The target is a hemerythrin domain-containing protein from a Candidatus Bathyarchaeota archaeon. Its site is a largely helical surface where nonpolar side chains lie among many charged ones.

Target sequence: MQEEIRKEQEKVRDNATIYDILKLEHKDVKKLFKQILDEERFQESVYSQIKMALELHMAGEEKLLYSRLENNAESRSITLESYEEHDIGKKIINDIENTSDIDAKYAKVKVLSEAIDMHVKEEEDELFKKAKRVLSDEDERMIAKEFIDEKTSAMQKM

The 92-residue minibinder starts as: NDLFEELKRGFRSLFRRVLEEFLNSSAAFNKSGGGSSSSEEKKLVKSFLRALKPIRFIKFVISRLQKIYNPDDDDDDFDDDDFDDDDFDDDD

Computed backbone of the complex, before any changes:
Amino acid sequence: MQEEIRKEQEKVRDNATIYDILKLEHKDVKKLFKQILDEERFQESVYSQIKMALELHMAGEEKLLYSRLENNAESRSITLESYEEHDIGKKIINDIENTSDIDAKYAKVKVLSEAIDMHVKEEEDELFKKAKRVLSDEDERMIAKEFIDEKTSAMQKM
Amino acid sequence: NDLFEELKRGFRSLFRRVLEEFLNSSAAFNKSGGGSSSSEEKKLVKSFLRALKPIRFIKFVISRLQKIYNPDDDDDDFDDDDFDDDDFDDDD
């Protein structure tokens, strides 16, 4: 997590947009899912990293990106779909937390990976495309900086 | 252009509905679980994962048809290649 923030800060110094930051986080979460799925067993430490990454990612997206898109006629519909998909992801995480059988937990991590994969593809294929037509280049860079600051602050309170 | 957008929207709606049904089944199972069997819970999740395979196939088909019918519709930002793990290099 701290190494990811350092990479993100370096990218922002190189004029990265919010899309560059979110795509980086999508890749990092995919690597974590791959690690647990390749081992074919529940790994508490890897899962804890996935949960933390997803919760910080979704919170920052909702606060700083979705909030700017939900009131524009062009982006509203896809943004509302994206909120629903976040809610589903949060519910799957809660279901995993309420599961005691370790093999069932692992199988539910596979369900989570499928839900997140569909959501990430929707974002990169449609949401970001519409967001680029709504937001200015300056806003996209400003949101990237605010996102990293929000994530850093949230992690310090843990 | 509208056909593929409607197909993708319909697919996402179907997928969300299938996930919600799984969550309802899992929640009902846990609430009845005063004497719950971990074998039955594993069976529920494994059965659901098996049902997801044709849904993933449908998504693949929609993606292939979109590339065939609208080959210049997307830029690289929307390509499935974005999930490829071929860039593990740190820029240190």

All structures and binding changes here are computational predictions, not experimental observations. Each design makes several swaps in the reference, the best binder so far, and is compared with it. Initially the reference is the starting binder, which meets the target through its first two helices.

The first design carries R16L, L49A and F78Y, and is strongly disfavored by the calculation. In the reference, binder Arg16 forms salt bridges with the target's Glu81, Glu84 and Glu85, while binder Leu49 rests on target Ala107, Lys110 and Val111. Leucine cannot pair with acids and alanine covers less surface, so either loss could matter. No reliable pose emerges to distinguish them.

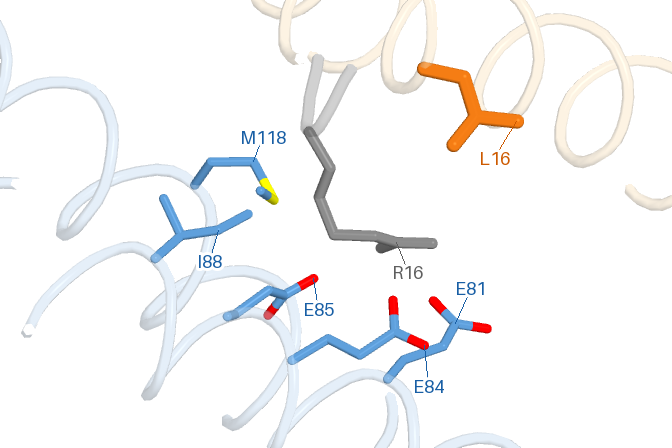
R16L overlaid on the reference pose near target Glu81, Glu84 and Glu85, with the old side chain gray, the new one orange and target residues blue. These views use one predicted model apiece and draw its polar contacts as dashes; the text counts only contacts that most of the models share.

With K8Y, F22Y and D77N, the modelled interaction gets weaker. Binder Tyr22 keeps the phenylalanine's contact with target Val111 and hydrogen-bonds to target Asp95, but leaves target Lys108. The other two new side chains make little or no contact. Elsewhere, the binder's Arg16 loses its bridge to target Glu84 and its Ser26 loses a hydrogen bond to target Lys108, which may outweigh the new bond.

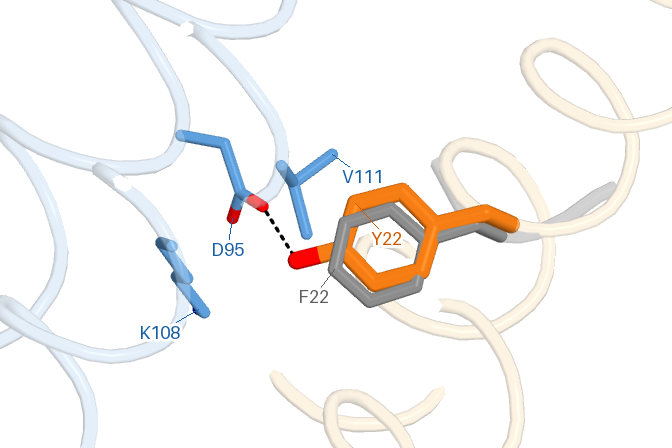
F22Y beside the target's Asp95, Lys108 and Val111.

Combining K8H, E20K and S26Y is predicted to impair binding severely. The small binder Ser26 hydrogen-bonds to target Asp95 and Lys108, where a tyrosine ring may not fit. E20K also reverses a charge beside target Ile88. The model cannot place this binder with confidence, so both explanations are tentative.

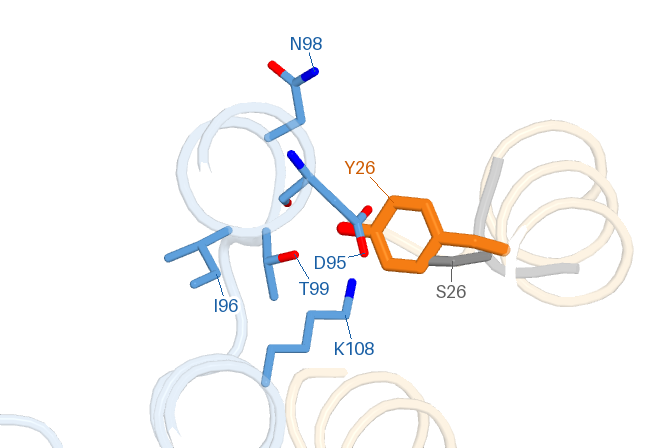
S26Y overlaid on the reference pose near target Asp95, Asn98 and Lys108.

The calculation heavily disfavors the next design, R12Y, F88Y and D91K, and finds no dependable pose. Of the replaced binder residues, only Arg12 has steady contacts, bridging to target Glu81 and Glu126 and lying against Met118 and Glu122. Losing a positive charge amid these acids is the likeliest cause.

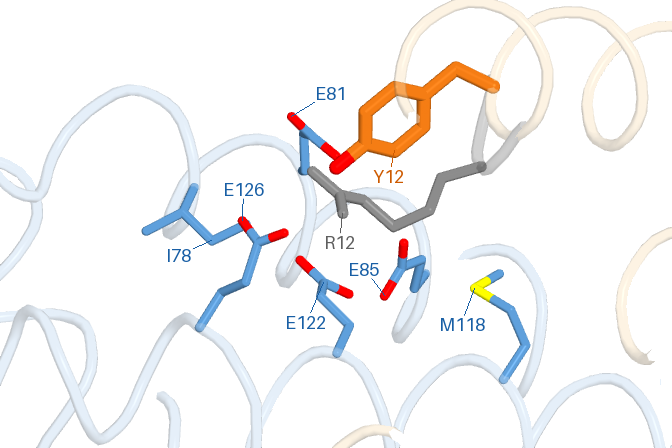
R12Y overlaid on the reference pose near target Glu81, Met118, Glu122 and Glu126.

F22Y, K42I and F78Y together make the modelled interaction much stronger. Binder Ile42, in the second helix, gives up the lysine's salt bridge to target Asp103 and its contact with Asp101, but stays against Asp103 and Ala104. A compact nonpolar side chain may suit that alanine surface. Binder Tyr22 again bonds to target Asp95, and binder Tyr78 has no steady partner. The pose shifts, bringing the binder's Arg12 to target Glu85 and its Lys53 to target Glu114. No swap can be credited alone, and all three carry forward in the new reference.

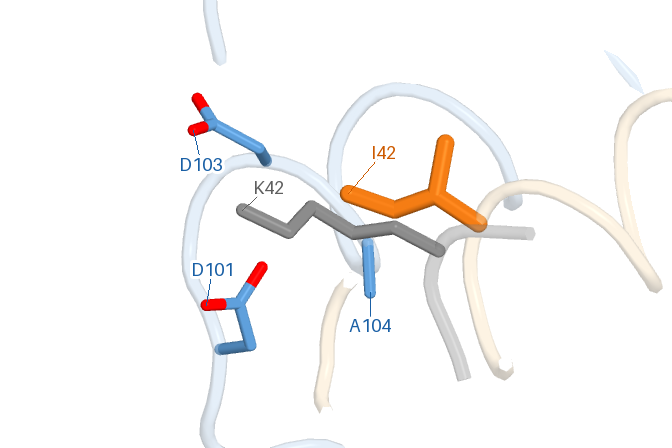
K42I beside the target's Asp101, Asp103 and Ala104.

For L14G, E20L and E21Q, the modelled interaction gets far weaker. Binder Leu20 touches target Ile88 just as the glutamate does, and the other two positions stay off the interface. The pose moves, however, undoing the contacts that binder Arg12 and Lys53 have just gained. Glycine tends to destabilize helices, so L14G may act through the binder's own fold.

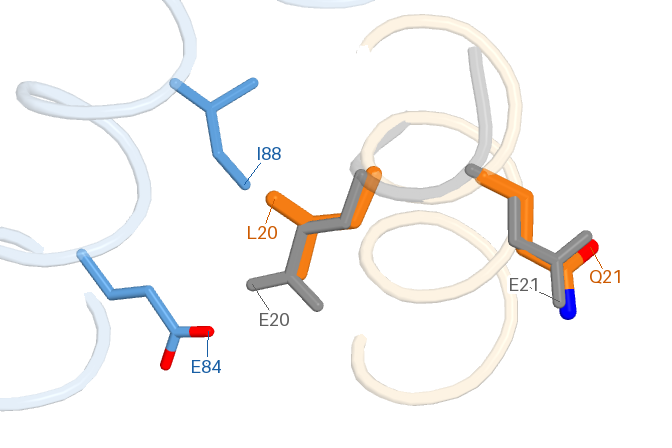
E20L and E21Q near the target's Glu84 and Ile88.

A design with E5R, Y22F and K31S leaves predicted binding about the same. Binder Arg5 removes a like-charge pairing with target Glu126 but only grazes that residue, and binder position 31 has no partner. Binder Phe22 trades the Asp95 hydrogen bond for contact with target Lys108 while keeping Val111. This suggests that the hydroxyl is dispensable, and the reference stays.

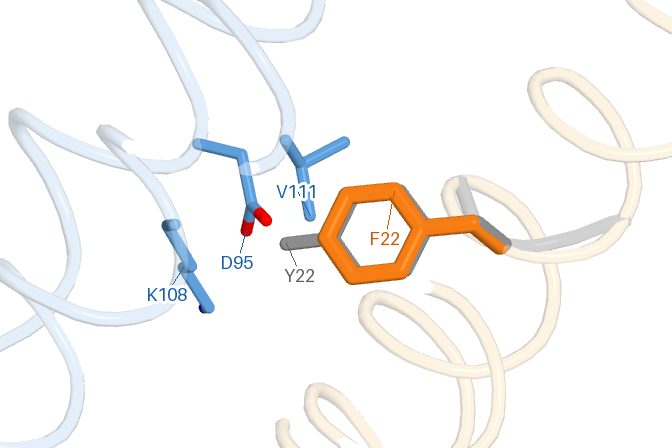
Y22F beside the target's Asp95, Lys108 and Val111.

The calculation is similarly indifferent to D2N, F15H and A28P. Binder His15 keeps the phenylalanine's contacts with target Glu114 and Met118 but loses Ala115, so a smaller, more polar ring seems tolerable. The other swaps lie off the interface. New contacts from binder Asn30 to target Asp95 and Asn98 may offset any loss.

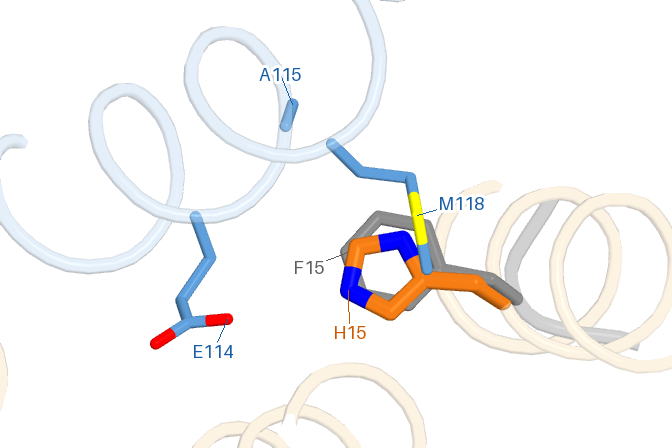
F15H beside the target's Glu114, Ala115 and Met118.

F15Y, E20K and Y22D are predicted to impair binding greatly, and leave the pose uncertain. Y22D removes the binder's ring from target Val111 and would put an acid near target Asp95, plausibly costing packing and adding repulsion. The extra hydroxyl at binder position 15 and the charge reversal at 20 could also contribute.

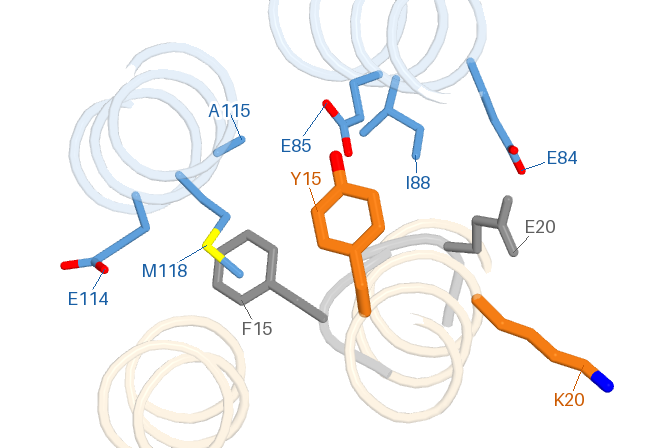
F15Y and E20K overlaid on the reference pose near target Glu84, Ile88, Ala115 and Met118.

When L19F, L49Q and R56L are combined, the modelled interaction weakens sharply. Binder Phe19 reaches beyond target Ile88 and Ala115 to Ile92, Val111 and Glu114, but touching more need not mean fitting better. Binder Gln49 bonds to the backbone of target Ala107, yet places a polar group against Val111. Binder Leu56 loses the arginine's bridges to target Glu114 and Asp117. Crowding, mismatched polarity and lost charge pairing are all plausible causes.

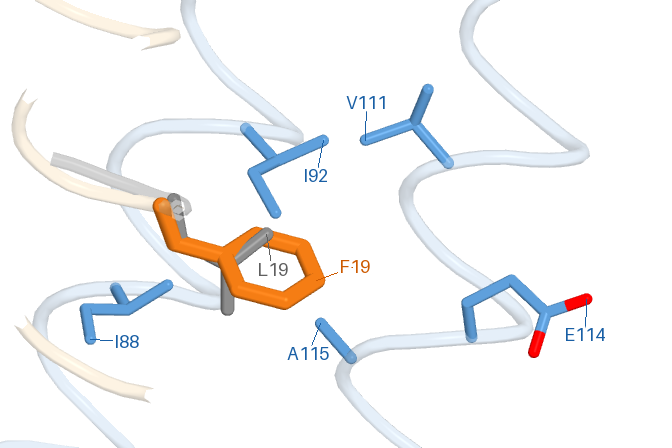
L19F among the target's Ile88, Ile92, Val111, Glu114 and Ala115.

The swaps Y22F, V45T and K53R are disfavored by the calculation. Binder Phe22 again lacks the bond to target Asp95, though that swap is tolerated in the earlier combination. Binder Thr45 keeps the valine's contacts with target Ala107 and Lys108 but is more polar, and binder Arg53 loses the lysine's contact with target Glu114. These changes, along with a shifted pose, may explain the decline.

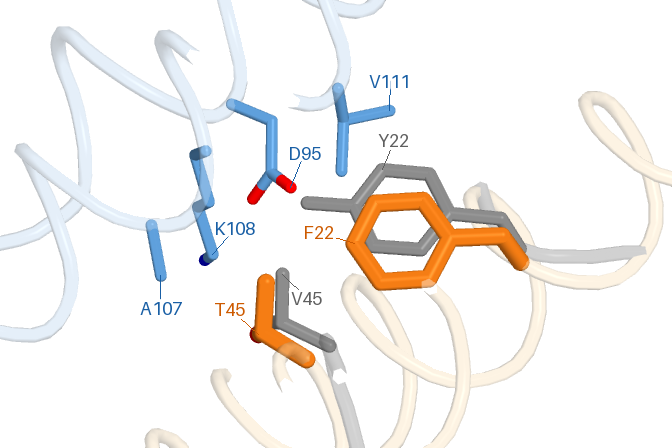
V45T and Y22F near the target's Asp95, Ala107, Lys108 and Val111.

A large drop in predicted binding follows R12G, F15Y and R16L. Binder Gly12 has no steady contact and binder Leu16 merely rests on target Glu85, so the arginines' salt bridges to target Glu81, Glu84 and Glu85 vanish. Binder Tyr15 gains hydrogen bonds to the target backbone at Glu114 and Ala115, evidently without compensating. As with the earlier swaps of these arginines, the acidic patch appears to need positive partners.

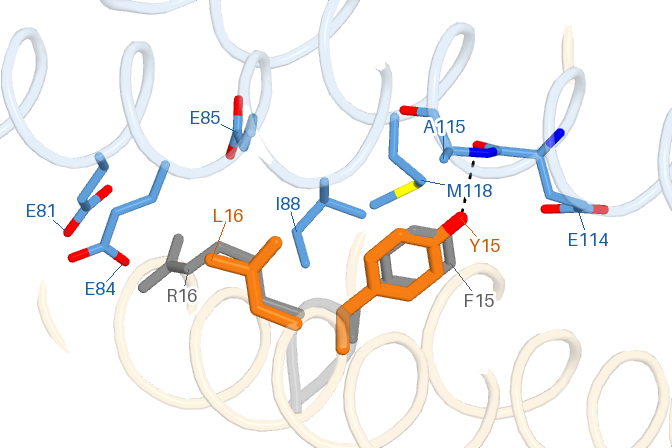
R16L and F15Y near the target's Glu81, Glu84, Glu85, Glu114 and Ala115.

N30R, K59Y and D76S are predicted to improve binding. Where the asparagine only brushes target Asp95, binder Arg30 forms a salt bridge and also lies against target Asn98, despite the like charge of nearby Lys108. Binder Tyr59 gives up the lysine's bridge to target Glu122 and rests on Met118 and Lys121, whose long side chains can support a ring. Binder Ser76 has no steady contact. The gain belongs to the set, which carries forward as the new reference.

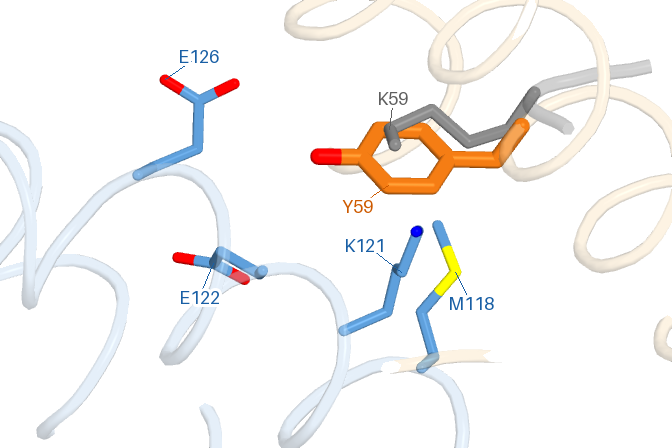
K59Y beside the target's Met118, Lys121 and Glu122.

With E20D, K53Q and Y78F, the modelled interaction is essentially unchanged. Binder Gln53 stays on target Glu114 and adds a hydrogen bond, while binder Asp20 sits near the like-charged target Glu84. Binder Tyr78 touches target Lys23 and Lys132 in the current reference, and phenylalanine loses both. These effects may be small or may cancel, and none of the swaps is kept.

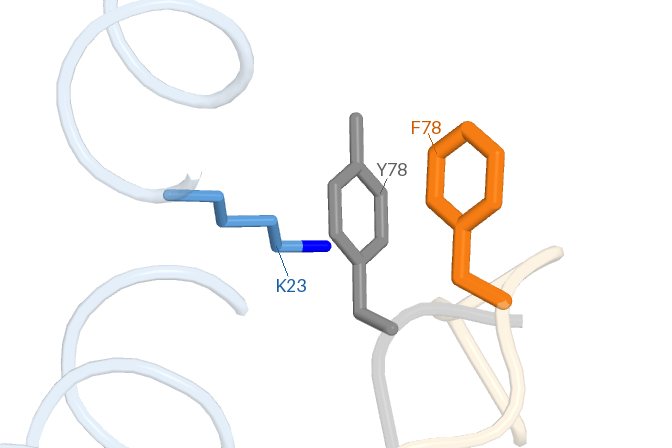
Y78F near target Lys23, with the reference binder overlaid on the new pose.

R30Y, R56V and Y78F are neither favored nor disfavored by the calculation. Binder Tyr30 and Val56 lose the arginines' bridges to target Asp95 and Glu114, respectively, and like Phe78 make only glancing contact. The contacts do not explain why this costs so little, but the result cautions against treating either bridge as essential.

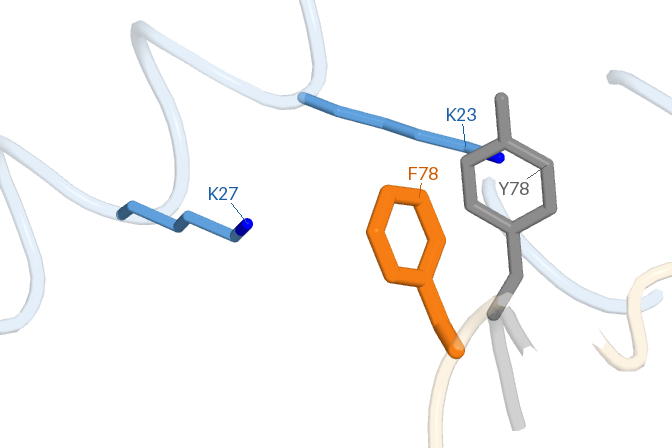
Y78F near target Lys23 and Lys27, with the reference binder overlaid on the new pose.

The best design overall carries F22Y, N30R, K42I, K59Y, D76S and F78Y. It is predicted to bind far better than the start, and its interface is modelled with confidence.

Its sequence is: NDLFEELKRGFRSLFRRVLEEYLNSSAAFRKSGGGSSSSEEIKLVKSFLRALKPIRFIYFVISRLQKIYNPDDDDSDYDDDDFDDDDFDDDD

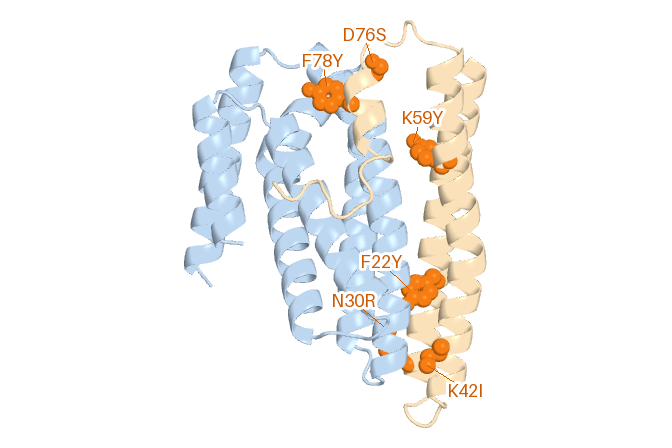
The whole final complex, with the target pale blue, the binder pale orange and side chains that differ from the start as orange spheres.

For this target, the predictions favor arginines at binder positions 12 and 16, facing the acidic patch of target Glu81, Glu84 and Glu85. Beside them, the target's Ile88, Val111, Ala115 and Met118 take nonpolar packing from binder Leu19, Leu49, an aromatic ring at 22, and phenylalanine or perhaps histidine at 15. The favored designs also keep a small serine at 26 and a valine at 45. Isoleucine at 42, against target Ala104, and tyrosine at 59, against target Met118 and Lys121, belong to improved combinations, though neither is tested alone. Binder positions 30, 56 and 78 appear more permissive.

The predictions argue against removing the arginines at binder positions 12 and 16, placing an acid at 22, adding bulk at 19 or 26, making 45 or 49 polar, or putting glycine into the first helix. Each warning comes from swaps made in combination, so the pattern deserves more trust than any single substitution.